Client: The target is a DUF7793 domain-containing protein from an unclassified Arthrobacter, and its site combines loops with neighbouring helices.

Target sequence: MSLKAVRGVEESEVLIGETKGTIGLAAGILHLRWAPGQSINEEDALAAMTAARKICGSQRYPLLVTLAAPVWLSCRARKVLTRPGPATRIALLGSSPVDAVMAKFFLAGNSLPCPARYFTSADKAAAWRRDMAR

Starting minibinder: MSEEKKEVKKLIKEAVKEIKKFAKKDDYKGLKKYIKTKKFEKIMKKINKYLDPKDPNTKENLKFKKYIIEELIDQKLPDAIIEYLESAVN

The predicted pose of the binder on its target:
């Protein structure tokens, strides 16, 4: 099987580590879901970025990141996740106070490569990611 | 269970006990001072080394984790701090 997308990759999820989370493309949306209670190190972040680039190929898509509190994020993992990638927009979806604080830090202190915003409502995150850039 | 995990779990229990004491007294200024102590910083260093042994540093890594805890103190959410710390040894 080549590294290029095969019919069906758009409908499948790629595991990040055995239990850390998943990343996949569905209906034109790149979904990154972290599992509850996981720590995310540099290796995990690199795996997520590599999988995202492989899934998207030469295309770019809006990205939805589902946060799962509590999540430990190493500084090296954070640096990897802020690198240029295939996302046109990043919606961070969270539900806990830890999610909100982590998102605040991630968004406030960085030169992200695309627009990014935090939500507590999946419907609002979905609506925002459909909006035309600028 | 590794010896590092057992040590970290013990240290987290010690920190949680102190956090509960401050929260019971509604003393968030004292809690903010506690997390700046060398004792608490040593606990966070050991947690960090356990979670990311390939990057045992660093002022940045600890600063990020401390930022999360400080913001939760400012919001007066001690149970969220406890859950955050305990998640390190799930």
């Amino acid at each position: 099987m080549s590294l290029k997308a095969v019919r069906g990759v758009e409908e499948s999820e790629v595991l990040i580590g055995e239990t850390k989370g998943t990343i996949g493309l569905a209906a034109g949306i790149l979904h990154l879901r972290w599992a509850p209670g996981q720590s995310i190190n540099e290796e995990d972040a690199l795996a997520a970025m590599t999988a995202a680039r492989k899934i998207c190929g030469s295309q770019r898509y809006p990205l939805l990141v589902t946060l799962a509190a509590p999540v430990w994020l190493s500084c090296r993992a954070r640096k990897v996740l802020t690198r240029p990638g295939p996302a046109t927009r990043i919606a961070l979806l969270g539900s806990s106070p830890v999610d909100a604080v982590m998102a605040k830090f991630f968004l406030a202190g960085n030169s992200l490569p695309c627009p990014a915003r935090y939500f507590t409502s999946a419907d609002k995150a979905a609506a925002w990611r459909r909006d035309m850039a600028r | 269970m590794s010896e590092e995990k057992k040590e970290v779990k013990k240290l987290i229990k010690e920190a949680v006990k102190e956090i509960k004491k401050f929260a019971k007294k509604d003393d968030y200024k004292g809690l903010k001072k506690y997390i700046k102590t060398k004792k608490f910083e040593k606990i966070m260093k050991k947690i960090n080394k356990y979670l990311d042994p390939k990057d045992p540093n660093t002022k940045e890594n600890l600063k990020f984790k401390k930022y999360i805890i400080e913001e939760l103190i400012d919001q007066k959410l001690p149970d969220a701090i406890i859950e955050y710390l305990e998640s390190a040894v799930n």

What does the binder face?

Consultant: The target presents a loop bearing Trp72, charged Arg76 and Lys79 nearby, and a largely hydrophobic helical surface from Pro97 to Phe105. All structures and binding changes here are computed, not measured.

Client: Each step edits the best design so far, the parent. What does Lys65Phe do?

Consultant: Lys65, in binder helix 4, rests against target Trp72. The edit comes out ahead in the prediction and is carried forward. Phe65 keeps that partner, and an aromatic ring probably suits the indole better than a flexible, charged chain. Elsewhere, contacts form with target Ser39, Cys75 and Arg76, while one with Leu73 goes.

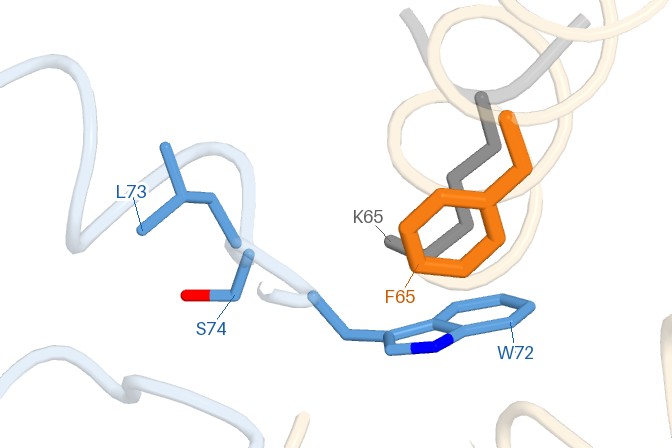
Lys65Phe beside target Trp72, Leu73 and Ser74, with the old side chain gray, the new one orange and target residues blue. Here and below, any dashes link polar atoms that lie close in one sampled model; the description keeps to bonds found in a majority of the models.

Client: What about Asp52Phe?

Consultant: Asp52, in a binder loop, only grazes target Asn41. The edit is predicted to stabilize the complex and joins Lys65Phe in the parent. Phe52 lies against target Ser39, Ile40, Asn41, Trp72, Leu73 and Ser74. The ring seems to fill a space between two target loops that the small, charged aspartate leaves open.

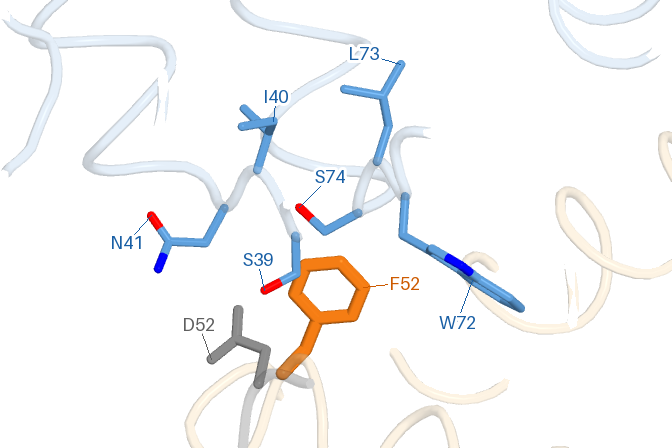
Asp52Phe with target Ser39 to Asn41 and Trp72 to Ser74.

Client: How does Ile68Gly fare?

Consultant: Ile68, in binder helix 4, meets target Val101. Glycine comes out behind in the prediction, so isoleucine stays. Gly68 only skims target Val101, Met102 and Phe105. Removing the side chain likely leaves a hydrophobic gap, and glycine's flexibility may also weaken the helix.

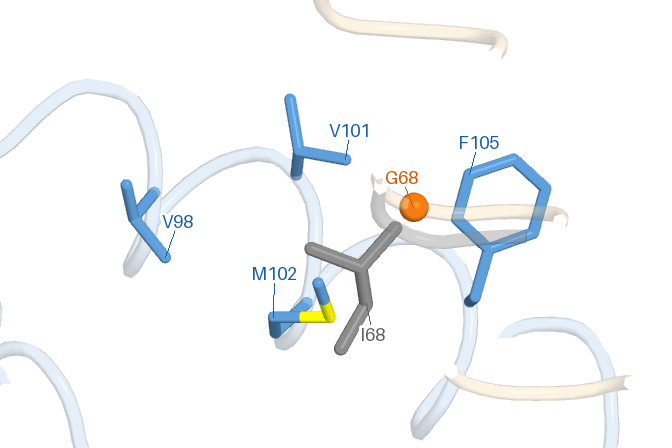
Ile68Gly facing target Val98, Val101, Met102 and Phe105.

Client: And Tyr67Asp?

Consultant: Tyr67, in the same binder helix, leans on target Val101 and Phe105. The prediction is about level, and the parent stands. Asp67 retains only Phe105, which binder Glu71 now touches too. The tyrosine ring apparently adds little that its surroundings cannot replace.

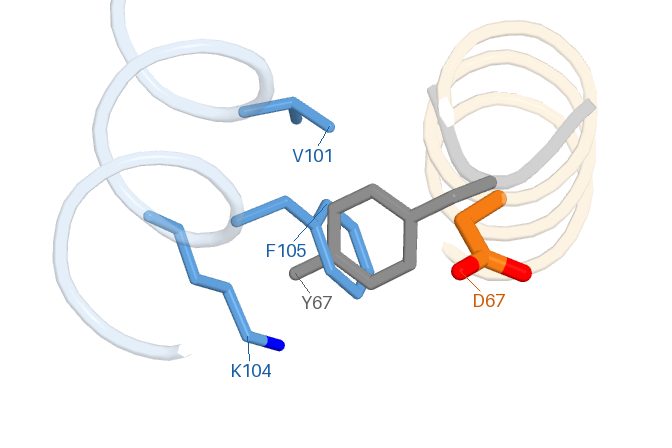
Tyr67Asp near target Val101, Lys104 and Phe105.

Client: What happens with Phe52Pro?

Consultant: Binder Phe52 spans the target loops carrying Ser39 and Trp72. Proline is predicted to destabilize the complex greatly and is dropped. Pro52 has no lasting target contact, and new contacts from binder Asp55 to target Ser74 and Arg76 do not compensate. Losing the ring's packing is the likely cause, perhaps compounded by proline's restricted backbone.

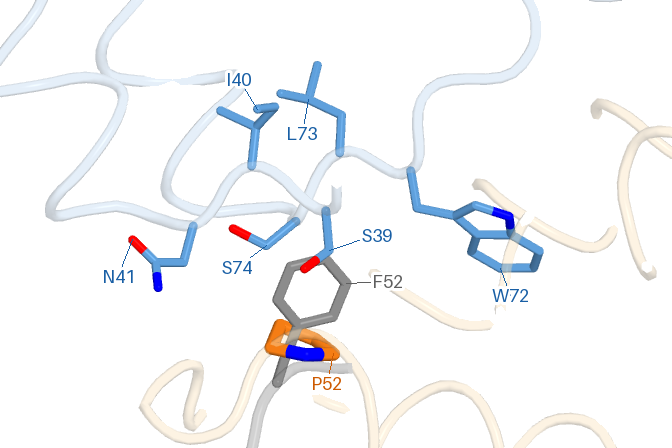
Phe52Pro with target Ser39 to Asn41 and Trp72 to Ser74.

Client: What does Ala80Met do?

Consultant: Ala80, in binder helix 5, sits against target Pro97. This step comes out behind in the prediction and is discarded. Met80 still reaches only Pro97, while binder Phe52 loses target Ile40 and binder Tyr84 loses target Pro70. The longer chain may nudge a close-fitting interface apart.

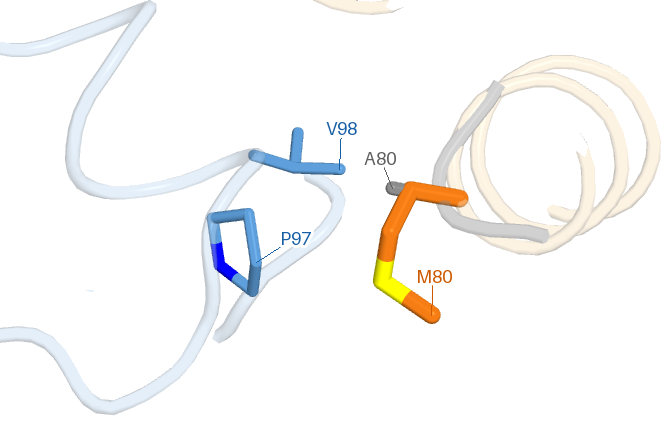
Ala80Met beside target Pro97 and Val98.

Client: Where does Tyr67Met land?

Consultant: Binder Tyr67 contacts target Val101 and Phe105. Methionine is roughly on a par in the prediction, so tyrosine remains. Met67 keeps only Phe105, which binder Glu71 again picks up. Similar results from charged and nonpolar replacements suggest a tolerant position.

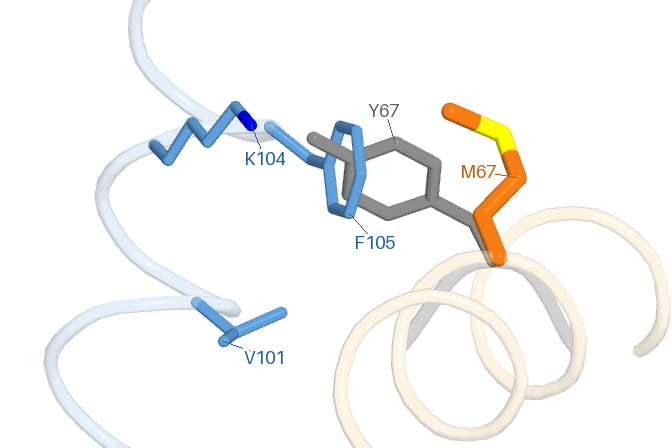
Tyr67Met near target Val101, Lys104 and Phe105.

Client: How about Asn57Asp?

Consultant: Asn57, in a binder loop, hydrogen-bonds to target Arg76. Predicted stability hardly moves, so the parent is kept. Asp57 forms a salt bridge with the same arginine. One polar interaction replaces another, and the cost of drawing charges out of water may cancel their attraction.

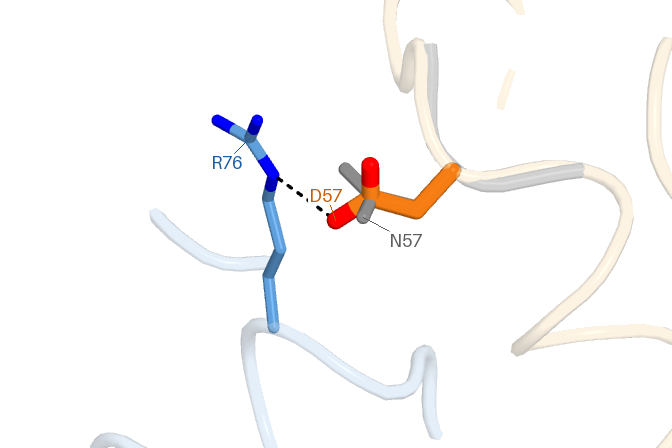
Asn57Asp next to target Arg76.

Client: And Phe52Tyr?

Consultant: The binder's Phe52 touches target Ser39 to Asn41 and Trp72 to Ser74. Tyrosine comes out about even in the prediction and is not adopted. It keeps most of that packing and hydrogen-bonds to the backbone of target Ile40, Trp72, Leu73 and Ser74. The shared ring probably does the main work, with the new bonds just repaying the hydroxyl's lost water.

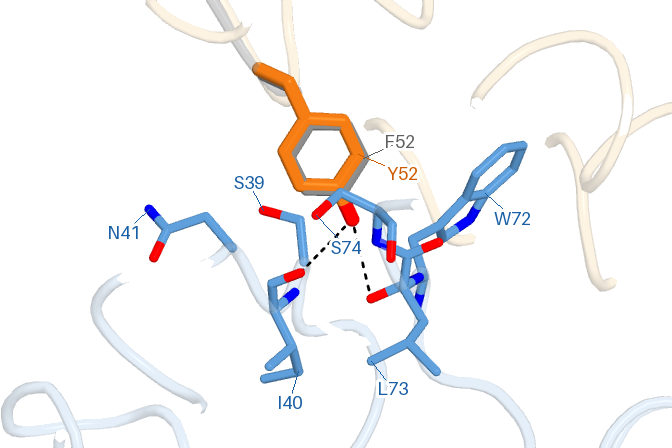
Phe52Tyr among target Ser39 to Asn41 and Trp72 to Ser74.

Client: What comes of Glu71Ala?

Consultant: Glu71, in binder helix 4, touches target Val101 and forms a salt bridge with target Lys104. The complex is predicted to be about as stable, leaving the parent in place. Ala71 keeps Val101 without the bridge, suggesting that this charge pair contributes little.

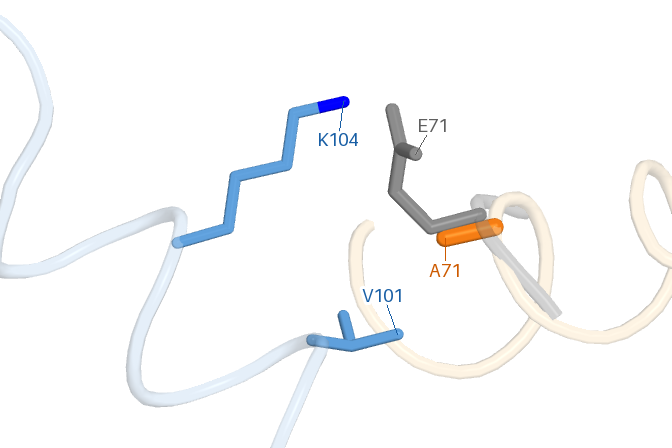
Glu71Ala opposite target Val101 and Lys104.

Client: How does Tyr84Trp compare?

Consultant: Tyr84, in binder helix 5, contacts target Pro70, Trp72 and Val98, and its backbone hydrogen-bonds to that tryptophan. The prediction is essentially a tie, so tyrosine stays. Trp84 preserves these contacts and adds a hydrogen bond to the backbone of target Val71. Binder Leu85 gains target Trp72, but binder Phe52 loses target Ile40, so gains and losses may balance.

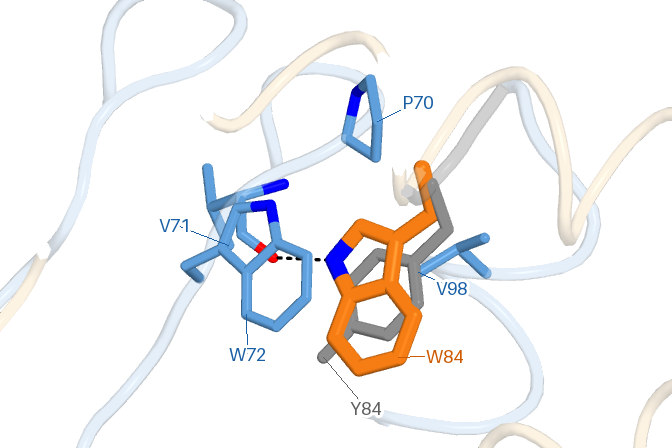
Tyr84Trp with target Pro70, Val71, Trp72 and Val98.

Client: What about Pro56Glu?

Consultant: Pro56, in a binder loop, has no consistent target contact in this parent. The edit is about neutral in the prediction and is not kept. Glu56 finds no regular partner either, which probably explains the indifference.

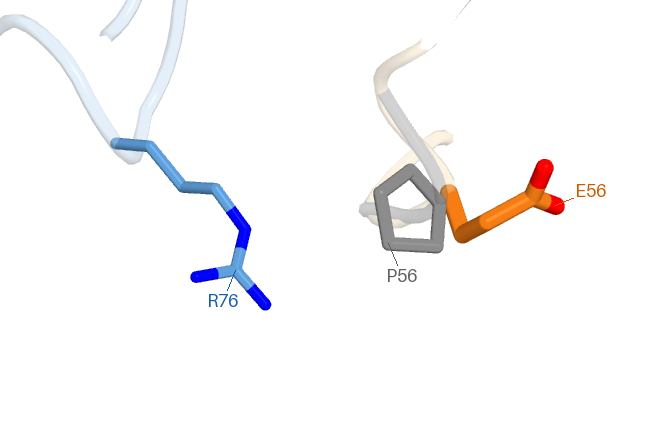
Pro56Glu shown with target Arg76.

Client: And Ala80Leu?

Consultant: Binder Ala80 has target Pro97 as its partner. Leucine is predicted to destabilize the complex, so alanine remains. Leu80 reaches target Val98 as well as Pro97, but binder Tyr84 loses Val98, and binder Leu72 shifts onto it from target Val101. As with methionine, extra bulk seems to disturb the neighbours' fit.

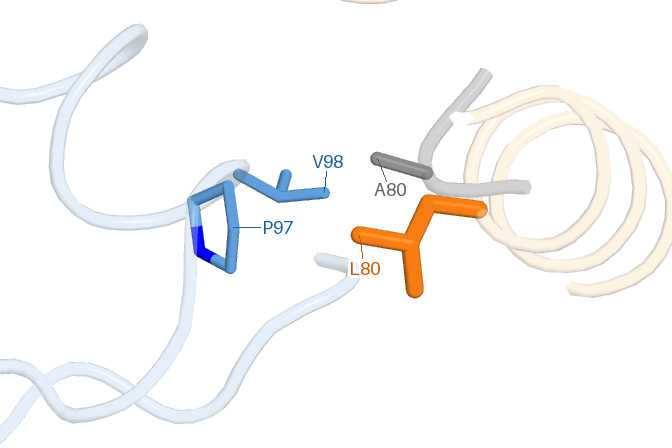
Ala80Leu beside target Pro97 and Val98.

Client: What does Gln75Glu do?

Consultant: Gln75, in binder helix 4, just brushes target Val101. Predicted stability is much the same, and the parent stays. Glu75 makes no persistent target contact, but there is probably little to lose at this fringe position.

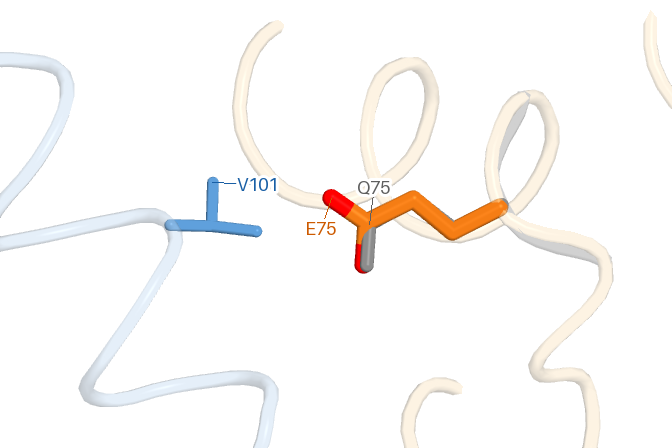
Gln75Glu near target Val101.

Client: How does Leu72Asp fare?

Consultant: Leu72, also in binder helix 4, nestles against target Pro97 and Val101. Aspartate comes out behind in the prediction and is set aside. Asp72 holds neither partner, and binder Leu77 loses target Pro97 too. A short, charged side chain is likely a poor match for this nonpolar patch.

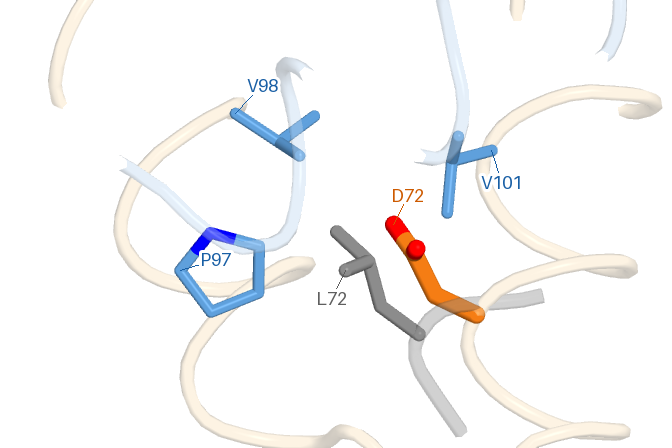
Leu72Asp facing target Pro97, Val98 and Val101.

Client: And Tyr67Ile?

Consultant: Binder Tyr67 rests on target Val101 and Phe105. The prediction scarcely changes, so the edit is not kept. Ile67 touches only Phe105, joined by binder Glu71, as with aspartate and methionine. The Val101 contact from this position appears dispensable.

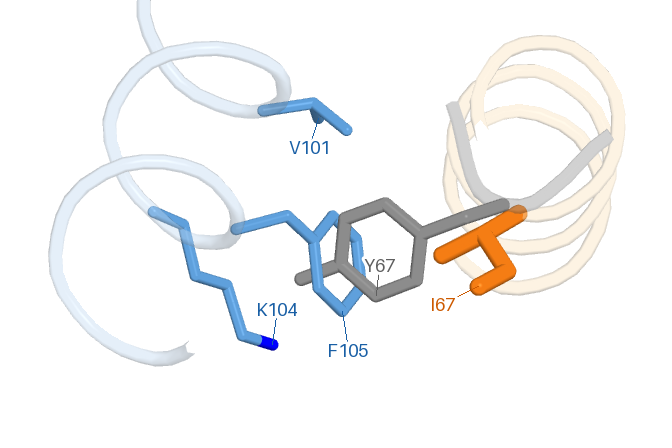
Tyr67Ile near target Val101, Lys104 and Phe105.

Client: Which design is best overall?

Consultant: Lys65Phe + Asp52Phe, which comes out far ahead of the start in the prediction and has a confidently modelled interface.

Final sequence: MSEEKKEVKKLIKEAVKEIKKFAKKDDYKGLKKYIKTKKFEKIMKKINKYLFPKDPNTKENLKFFKYIIEELIDQKLPDAIIEYLESAVN

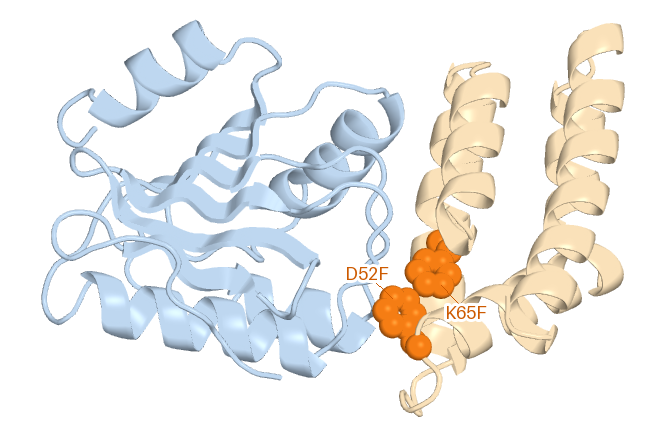
The final complex, with the target pale blue, the binder pale orange and the side chains from Lys65Phe + Asp52Phe as orange spheres.

Client: What does this target want from a binder?

Consultant: The predictions favor hydrophobic packing around target Trp72, with phenylalanine at binder position 65 and phenylalanine or tyrosine at 52 spanning the two target loops. Tyrosine and tryptophan serve about equally at binder position 84. Against target Pro97 and Val101, they favor nonpolar side chains such as the binder's Ile68 and Leu72, with a small alanine at 80.

Binder position 67 is tolerant, and the charge edits at 56, 57, 71 and 75 make little predicted difference. The binder choices the predictions disfavor are proline or aspartate at 52, lysine at 65, glycine at 68, aspartate at 72 and extra bulk at 80.